Researcher: How does a nanobody grip a surface crowded with carboxylates, broken up by a few basic side chains and small nonpolar patches? That is the problem at this site on a PaaI family thioesterase.

The target is: MSRSWTREEVERVFQARWQGNFNDLLGFEVLEAAEGFARVAMPVEPRLHQPFGIVHGGALASLADTVGGVGSFVSHPVGTELVTVEMKINFVRPVKEGTLVGEAKALHLGRKTSVWEIRILDDAERLICFASATYMVIKEA

The starting nanobody is: QVQLVESGGALVQPGGSLRLSCAASGFTIISALVRWYRQAPGKEREWVAGMSAAGDKISYEDSVKGRFTISRDDARNTVYLQMNSLKPEDTAVYYCNVQTGNKYWGQGTQVTVSS

In silico complex, binder last:
Amino acid sequence: MSRSWTREEVERVFQARWQGNFNDLLGFEVLEAAEGFARVAMPVEPRLHQPFGIVHGGALASLADTVGGVGSFVSHPVGTELVTVEMKINFVRPVKEGTLVGEAKALHLGRKTSVWEIRILDDAERLICFASATYMVIKEA
Amino acid sequence: QVQLVESGGALVQPGGSLRLSCAASGFTIISALVRWYRQAPGKEREWVAGMSAAGDKISYEDSVKGRFTISRDDARNTVYLQMNSLKPEDTAVYYCNVQTGNKYWGQGTQVTVSS
């Protein structure tokens, strides 16, 4: 991909549309979006903890799915509708605070499907999660 | 040409206060994830404070909570760390980090808390 989306594009297409929904509830912030690549932050707040005081695996899985989804979305014409088909995630390291950053890099960008490698990193750049995900076009633009 | 420059590090007595600044040039901090780190001699660099890209969610490492305050001034393209009630264990080189699509680091500023 030769161009990252501008802050205005990211705000209009992602942040504004996320108001009041699950992505907003989890506090996701798009840092970068480009064909084949995305970064999304998740600031940790107590509501994201599981009962033992570390970030809930479901919140981590949601971040992984979302960053792959952002990357997939911007890698197709605007108006394309996509769904997650499959995701596998390994929870490598616990984390309880700070801001997590998910990075998605495309391994395959097809017309109907895309496959993504996803890493979630903490403030010290330690690997928290590794995931792969497959997204599928269900309606072309 | 992209640059982060920290300033404000000094020698202070225990109980004193300092305000660190981190001025960005060559890029904007608007909608950037901003963090402060510190590294004491012989120790790993550790996260101290962070502010979300929207600026509305702030977090602190437990040992500084209530004493340190992170802030940003988008108009001046500058990040701040107000440090109050300083202790000898706060002695470290303090670094600011700004993450947009890339991560940018400053060169660090020395804070020394000693009698």

Modeller: It has to pair charges and hydrogen-bonding groups that water already satisfies well. The structures and binding effects here are model predictions, so experiments might show something different. Numbering runs sequentially along each chain, without an antibody scheme.

Researcher: What does the first round, S52D+A54R in CDR2, do?

Modeller: Predicted binding is reduced, so the starting design remains the current lead. Binder Ser52 and the backbone of Ala54 originally hydrogen-bond to target Glu29, with Ser52 also resting against target Pro43. The variant has no reliable placement. Aspartate may repel Glu29, but the two mutations are not separated.

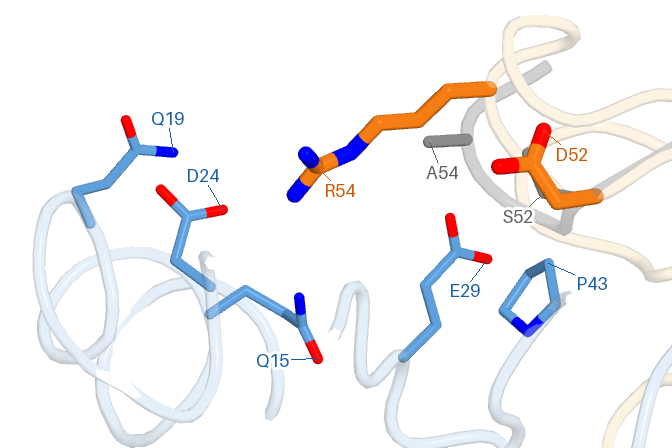
S52D+A54R near target Glu29 and Pro43, with old side chains gray, new ones orange and target residues blue. Dashes in these pictures mark polar contacts in a single prediction; only those that persist from model to model count as bonds in the text.

Researcher: And S59Y+G101A, in CDR2 and CDR3?

Modeller: That reduces predicted binding and is dropped. In the lead, binder Ser59 grazes target Gly98, and the Gly101 backbone hydrogen-bonds to target Arg39. Without a trustworthy model of the new complex, the cause is unclear.

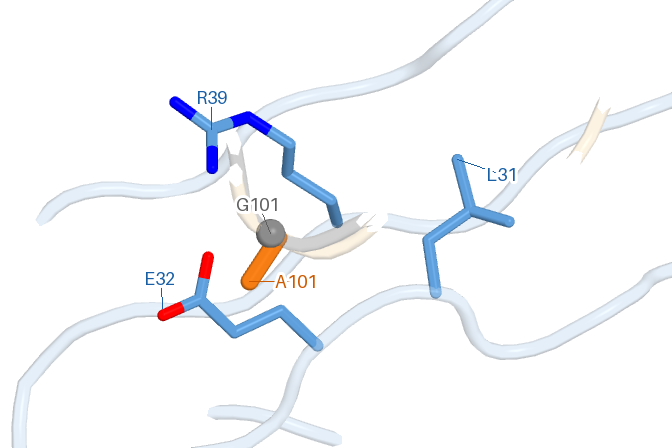
G101A overlaid on the earlier design's pose, beside target Leu31, Glu32 and Arg39.

Researcher: What about T100G+G101A, both in CDR3?

Modeller: Predicted binding is improved, making this the current lead. Binder Thr100 only brushes target Leu31, whereas Gly100 takes over the backbone hydrogen bond to target Arg39 from position 101. Ala101 lightly touches target Leu31, Glu32 and Arg39, and binder Gln99 now packs against Arg39. Moving the flexible glycine may let the loop fit better.

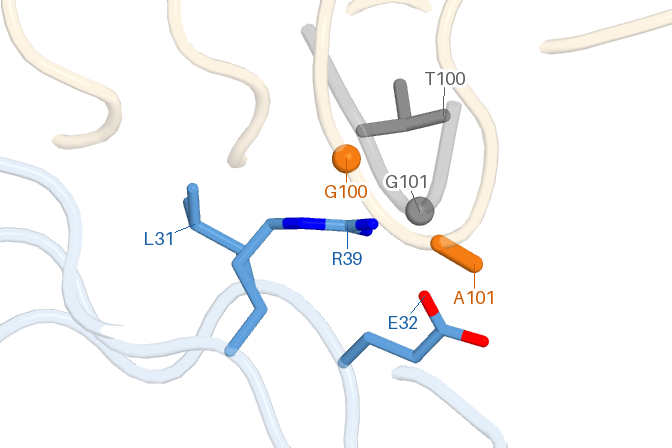
T100G+G101A beside target Leu31, Glu32 and Arg39.

Researcher: How does R35K+A53V, in CDR1 and CDR2, compare?

Modeller: It improves predicted binding, and both mutations carry forward. Lys35 keeps arginine's salt bridge to target Asp123, though not its packing. Val53, like alanine, lies against target Glu29 and bonds to it through the backbone. Elsewhere, binder Ser31 gains a backbone hydrogen bond to target Arg7, binder Leu33 meets target Leu31, and binder Asp62 pairs with target Lys96, while Gln99 loses its new packing. The interface seems to resettle, with neither mutation individually creditable.

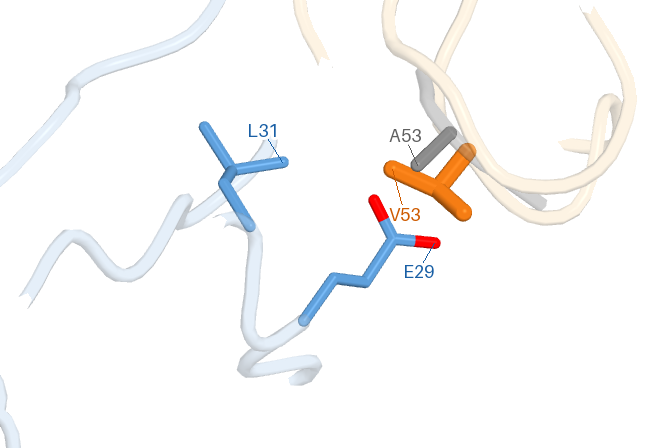
A53V beside target Glu29 and Leu31.

Researcher: What happens with V53A+S59A in CDR2?

Modeller: Predicted binding is greatly reduced, and the lead stands. Val53's contacts with target Glu29 and Ser59's light touch on target Gly98 give way to an uncertain arrangement. Earlier leads accommodate Ala53, which casts suspicion on S59A without isolating it.

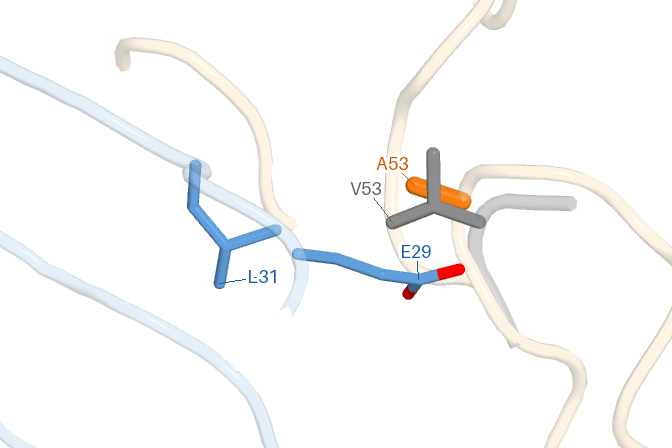
V53A next to target Glu29 and Leu31.

Researcher: And K57H+K103E, in CDR2 and CDR3?

Modeller: This sharply reduces predicted binding and is set aside. Binder Lys57 lies against target Pro43 and forms a salt bridge with Glu45. Binder Lys103 pairs with target Glu103 and Glu125, despite touching the target's positive Arg39. No dependable complex emerges, plausibly because positive charge is removed or reversed beside carboxylates.

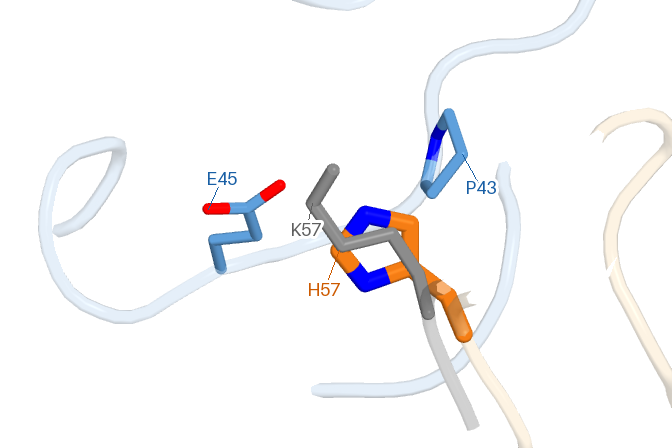
K57H beside target Pro43 and Glu45.

Researcher: What does L33F+S59L, in CDR1 and CDR2, give?

Modeller: Greatly reduced predicted binding, so the lead stays. Binder Leu33 nestles against target Leu31 and Thr99, while Ser59 skims target Gly98. The variant cannot be placed with confidence. Either bulkier side chain might crowd the interface.

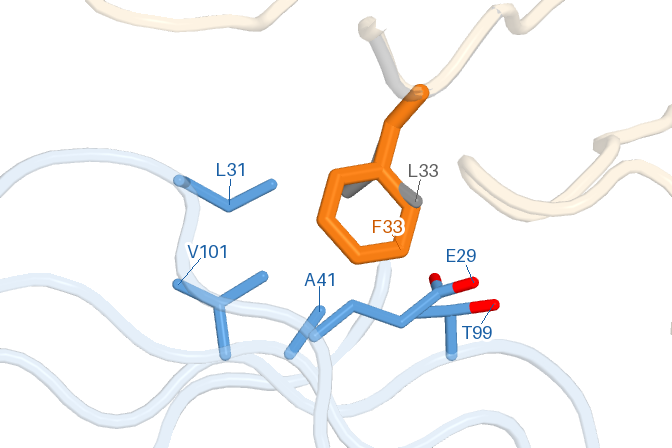
L33F overlaid on the earlier design's pose, among target Leu31, Ala41 and Thr99.

Researcher: How about S31W+Q99K, in CDR1 and CDR3?

Modeller: Predicted binding is much reduced, and neither mutation is kept. The lead hydrogen-bonds to target Arg7 through its Ser31 backbone and to target Arg39 through Gln99. The new contacts are unresolved, but tryptophan may be too large, or lysine may repel Arg39.

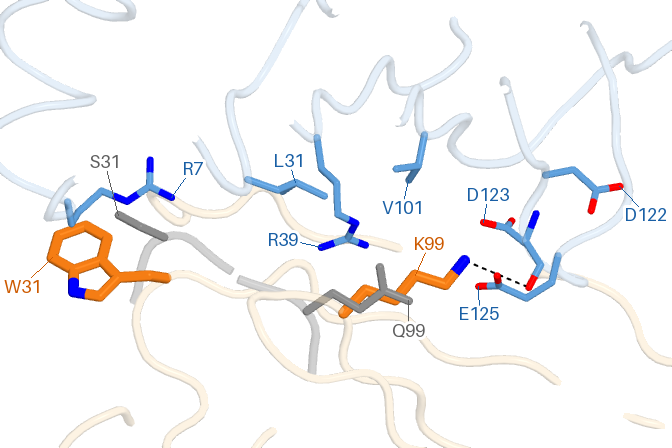
S31W+Q99K with target residues including Arg7, Leu31 and Arg39.

Researcher: What about S52N alone, in CDR2?

Modeller: Predicted binding is essentially unchanged, so serine stays. In this lead Ser52 simply rests on target Pro43. Asparagine retains that and adds packing and a hydrogen bond with target Glu29. The new bond may only repay the cost of displacing water.

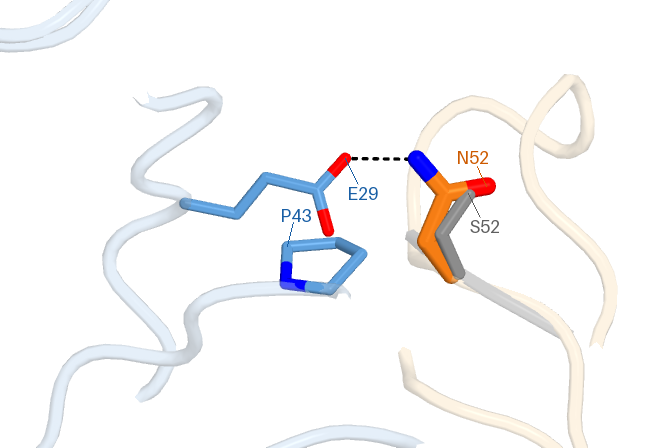
S52N beside target Glu29 and Pro43.

Researcher: And I29V+S52N, adding a CDR1 mutation?

Modeller: Again predicted binding is about unchanged, and the lead holds. Neither isoleucine nor valine at binder position 29 steadily contacts the target, and Asn52 adds the same interactions with target Glu29.

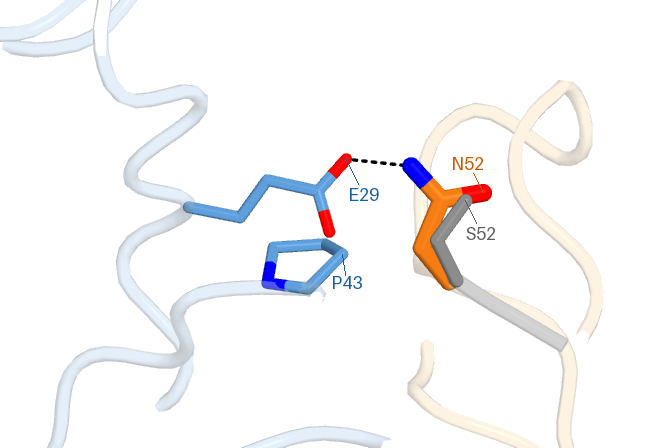
S52N in the double mutant, with target Glu29 and Pro43.

Researcher: What comes of S52K+A101R, in CDR2 and CDR3?

Modeller: Predicted binding is strongly reduced, so both are discarded. In the lead, Ser52 touches target Pro43, and Ala101 shares a backbone-to-backbone hydrogen bond with target Leu31. The variant has no convincing docking. Long side chains may not fit these close approaches, even on an acidic surface.

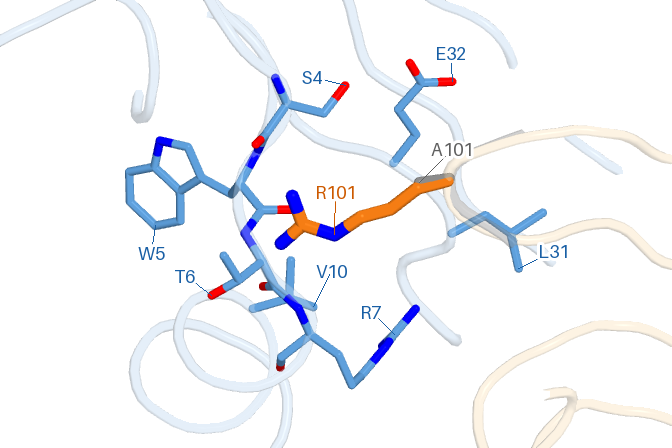
A101R overlaid on the earlier design's pose, near target Arg7, Leu31 and Glu32.

Researcher: And A32G in CDR1?

Modeller: Predicted binding is improved, and this becomes the current lead. Neither residue makes a lasting target contact, and binder Ser31 and Lys103 stop packing against target Arg7 and Arg39, respectively. The contacts don't explain the gain, though glycine might ease the loop's conformation.

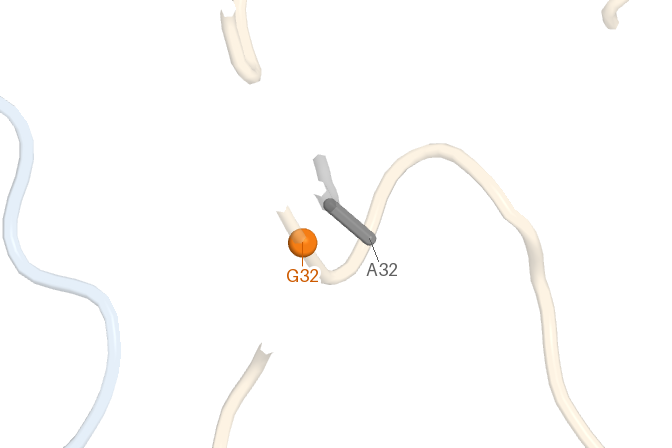
A32G, with no target residue close enough to draw.

Researcher: How does A54N+K57N in CDR2 fare?

Modeller: It greatly reduces predicted binding and is not kept. Asn54 preserves the backbone bond to target Glu29. Asn57 still meets target Pro43, and hydrogen-bonds to target Glu45 where lysine packs against it. Binder Ser31 trades its bond to target Arg7 for packing, and binder Leu33 loses contact with target Ala41. The lost charge or these distant shifts could be responsible.

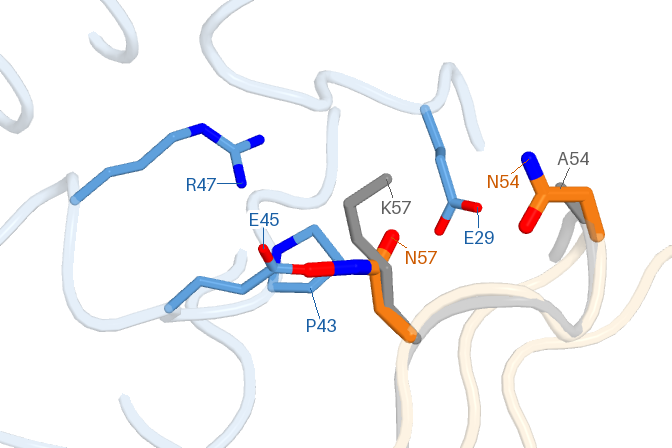
A54N+K57N beside target Glu29, Pro43, Glu45 and Arg47.

Researcher: What about S31D+S52N, in CDR1 and CDR2?

Modeller: That leaves predicted binding roughly unchanged, so the lead remains. Asp31 keeps the backbone bond to target Arg7 and adds packing, but no salt bridge. Asn52 turns serine's faint contacts with target Glu29 and Pro43 into packing and bonds to Glu29, with no evident net benefit.

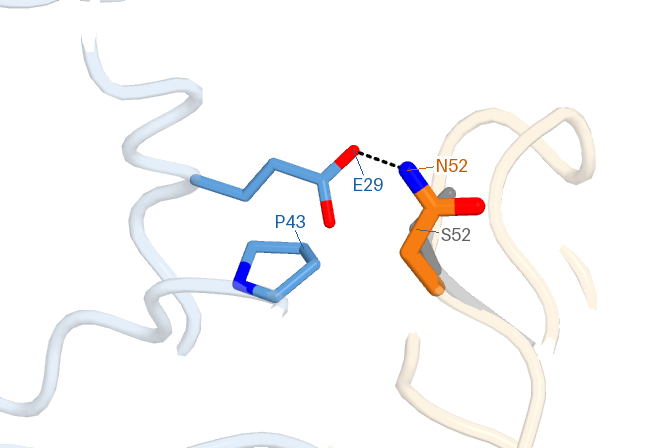
S52N alongside target Glu29 and Pro43.

Researcher: And K57V alone, in CDR2?

Modeller: Predicted binding is reduced, so lysine stays. Valine still packs against target Pro43 and Glu45 and removes a like charge near target Arg47, so direct contacts don't explain the loss. Although Lys57 forms no salt bridge in this lead, its charge may suit the acidic surroundings.

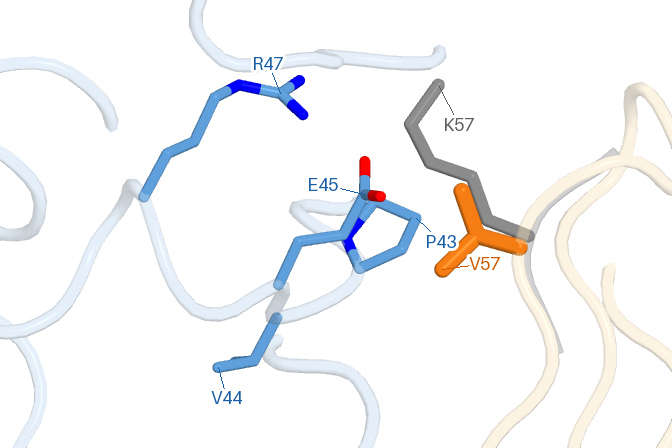
K57V beside target Pro43, Val44, Glu45 and Arg47.

Researcher: What does Q99N+K103R in CDR3 do?

Modeller: Predicted binding is greatly reduced, and the lead is retained. Binder Gln99 hydrogen-bonds to target Arg39, and binder Lys103 pairs with target Glu103. Both mutations conserve chemistry, yet no credible complex results, suggesting that reach or shape matters at one or both positions.

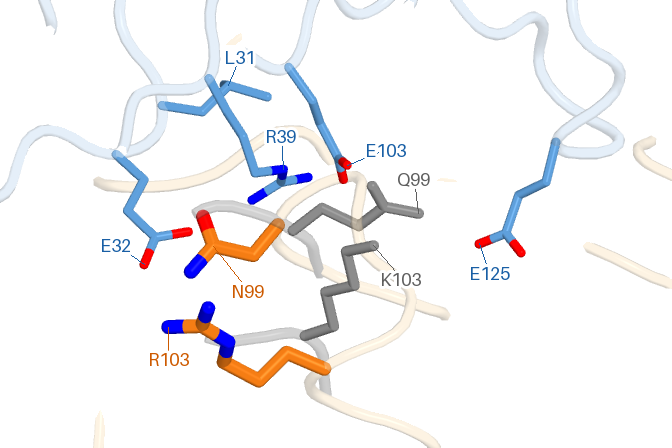
Q99N+K103R overlaid on the earlier design's pose, near target Arg39, Glu103 and Glu125.

Researcher: Which design is best overall?

Modeller: The one carrying A32G+R35K+A53V+T100G+G101A. Its predicted binding is greatly improved over the start, and its interface is modelled confidently.

Its sequence is: QVQLVESGGALVQPGGSLRLSCAASGFTIISGLVKWYRQAPGKEREWVAGMSVAGDKISYEDSVKGRFTISRDDARNTVYLQMNSLKPEDTAVYYCNVQGANKYWGQGTQVTVSS

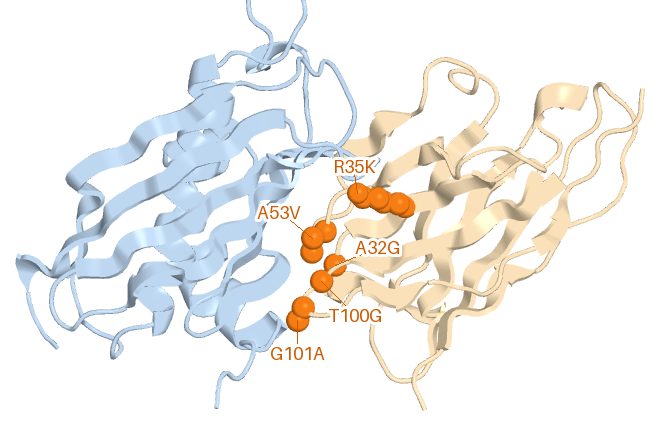
The final complex, with the target pale blue, the binder pale orange and side chains that differ from the start as orange spheres.

Researcher: So what does this target want from a binder?

Modeller: The predictions favor compact residues that present the binder's backbone: Val53 and Ala54 to target Glu29, Gly100 to target Arg39, and Ala101 to target Leu31. They also favor glycine at binder position 32, outside direct contact.

Among side chains, binder Leu33 covers target Leu31, Ala41 and Thr99, and Gln99 bonds to target Arg39. Lysines suit binder positions 35, 57 and 103, facing target Asp123, Glu45 and Glu103. The binder's framework Tyr37 and Trp47 also engage Asp123, and its Lys65 pairs with target Glu97, though no round varies them.

The predictions argue against replacing Lys57 with a neutral residue. More tentatively, because the evidence comes from paired mutations, they disfavor charge at binder position 52, bulky replacements at 31, 33 or 101, and changes to Ser59, Gln99 or Lys103. An extra hydrogen bond, as with Asn52, need not improve predicted binding.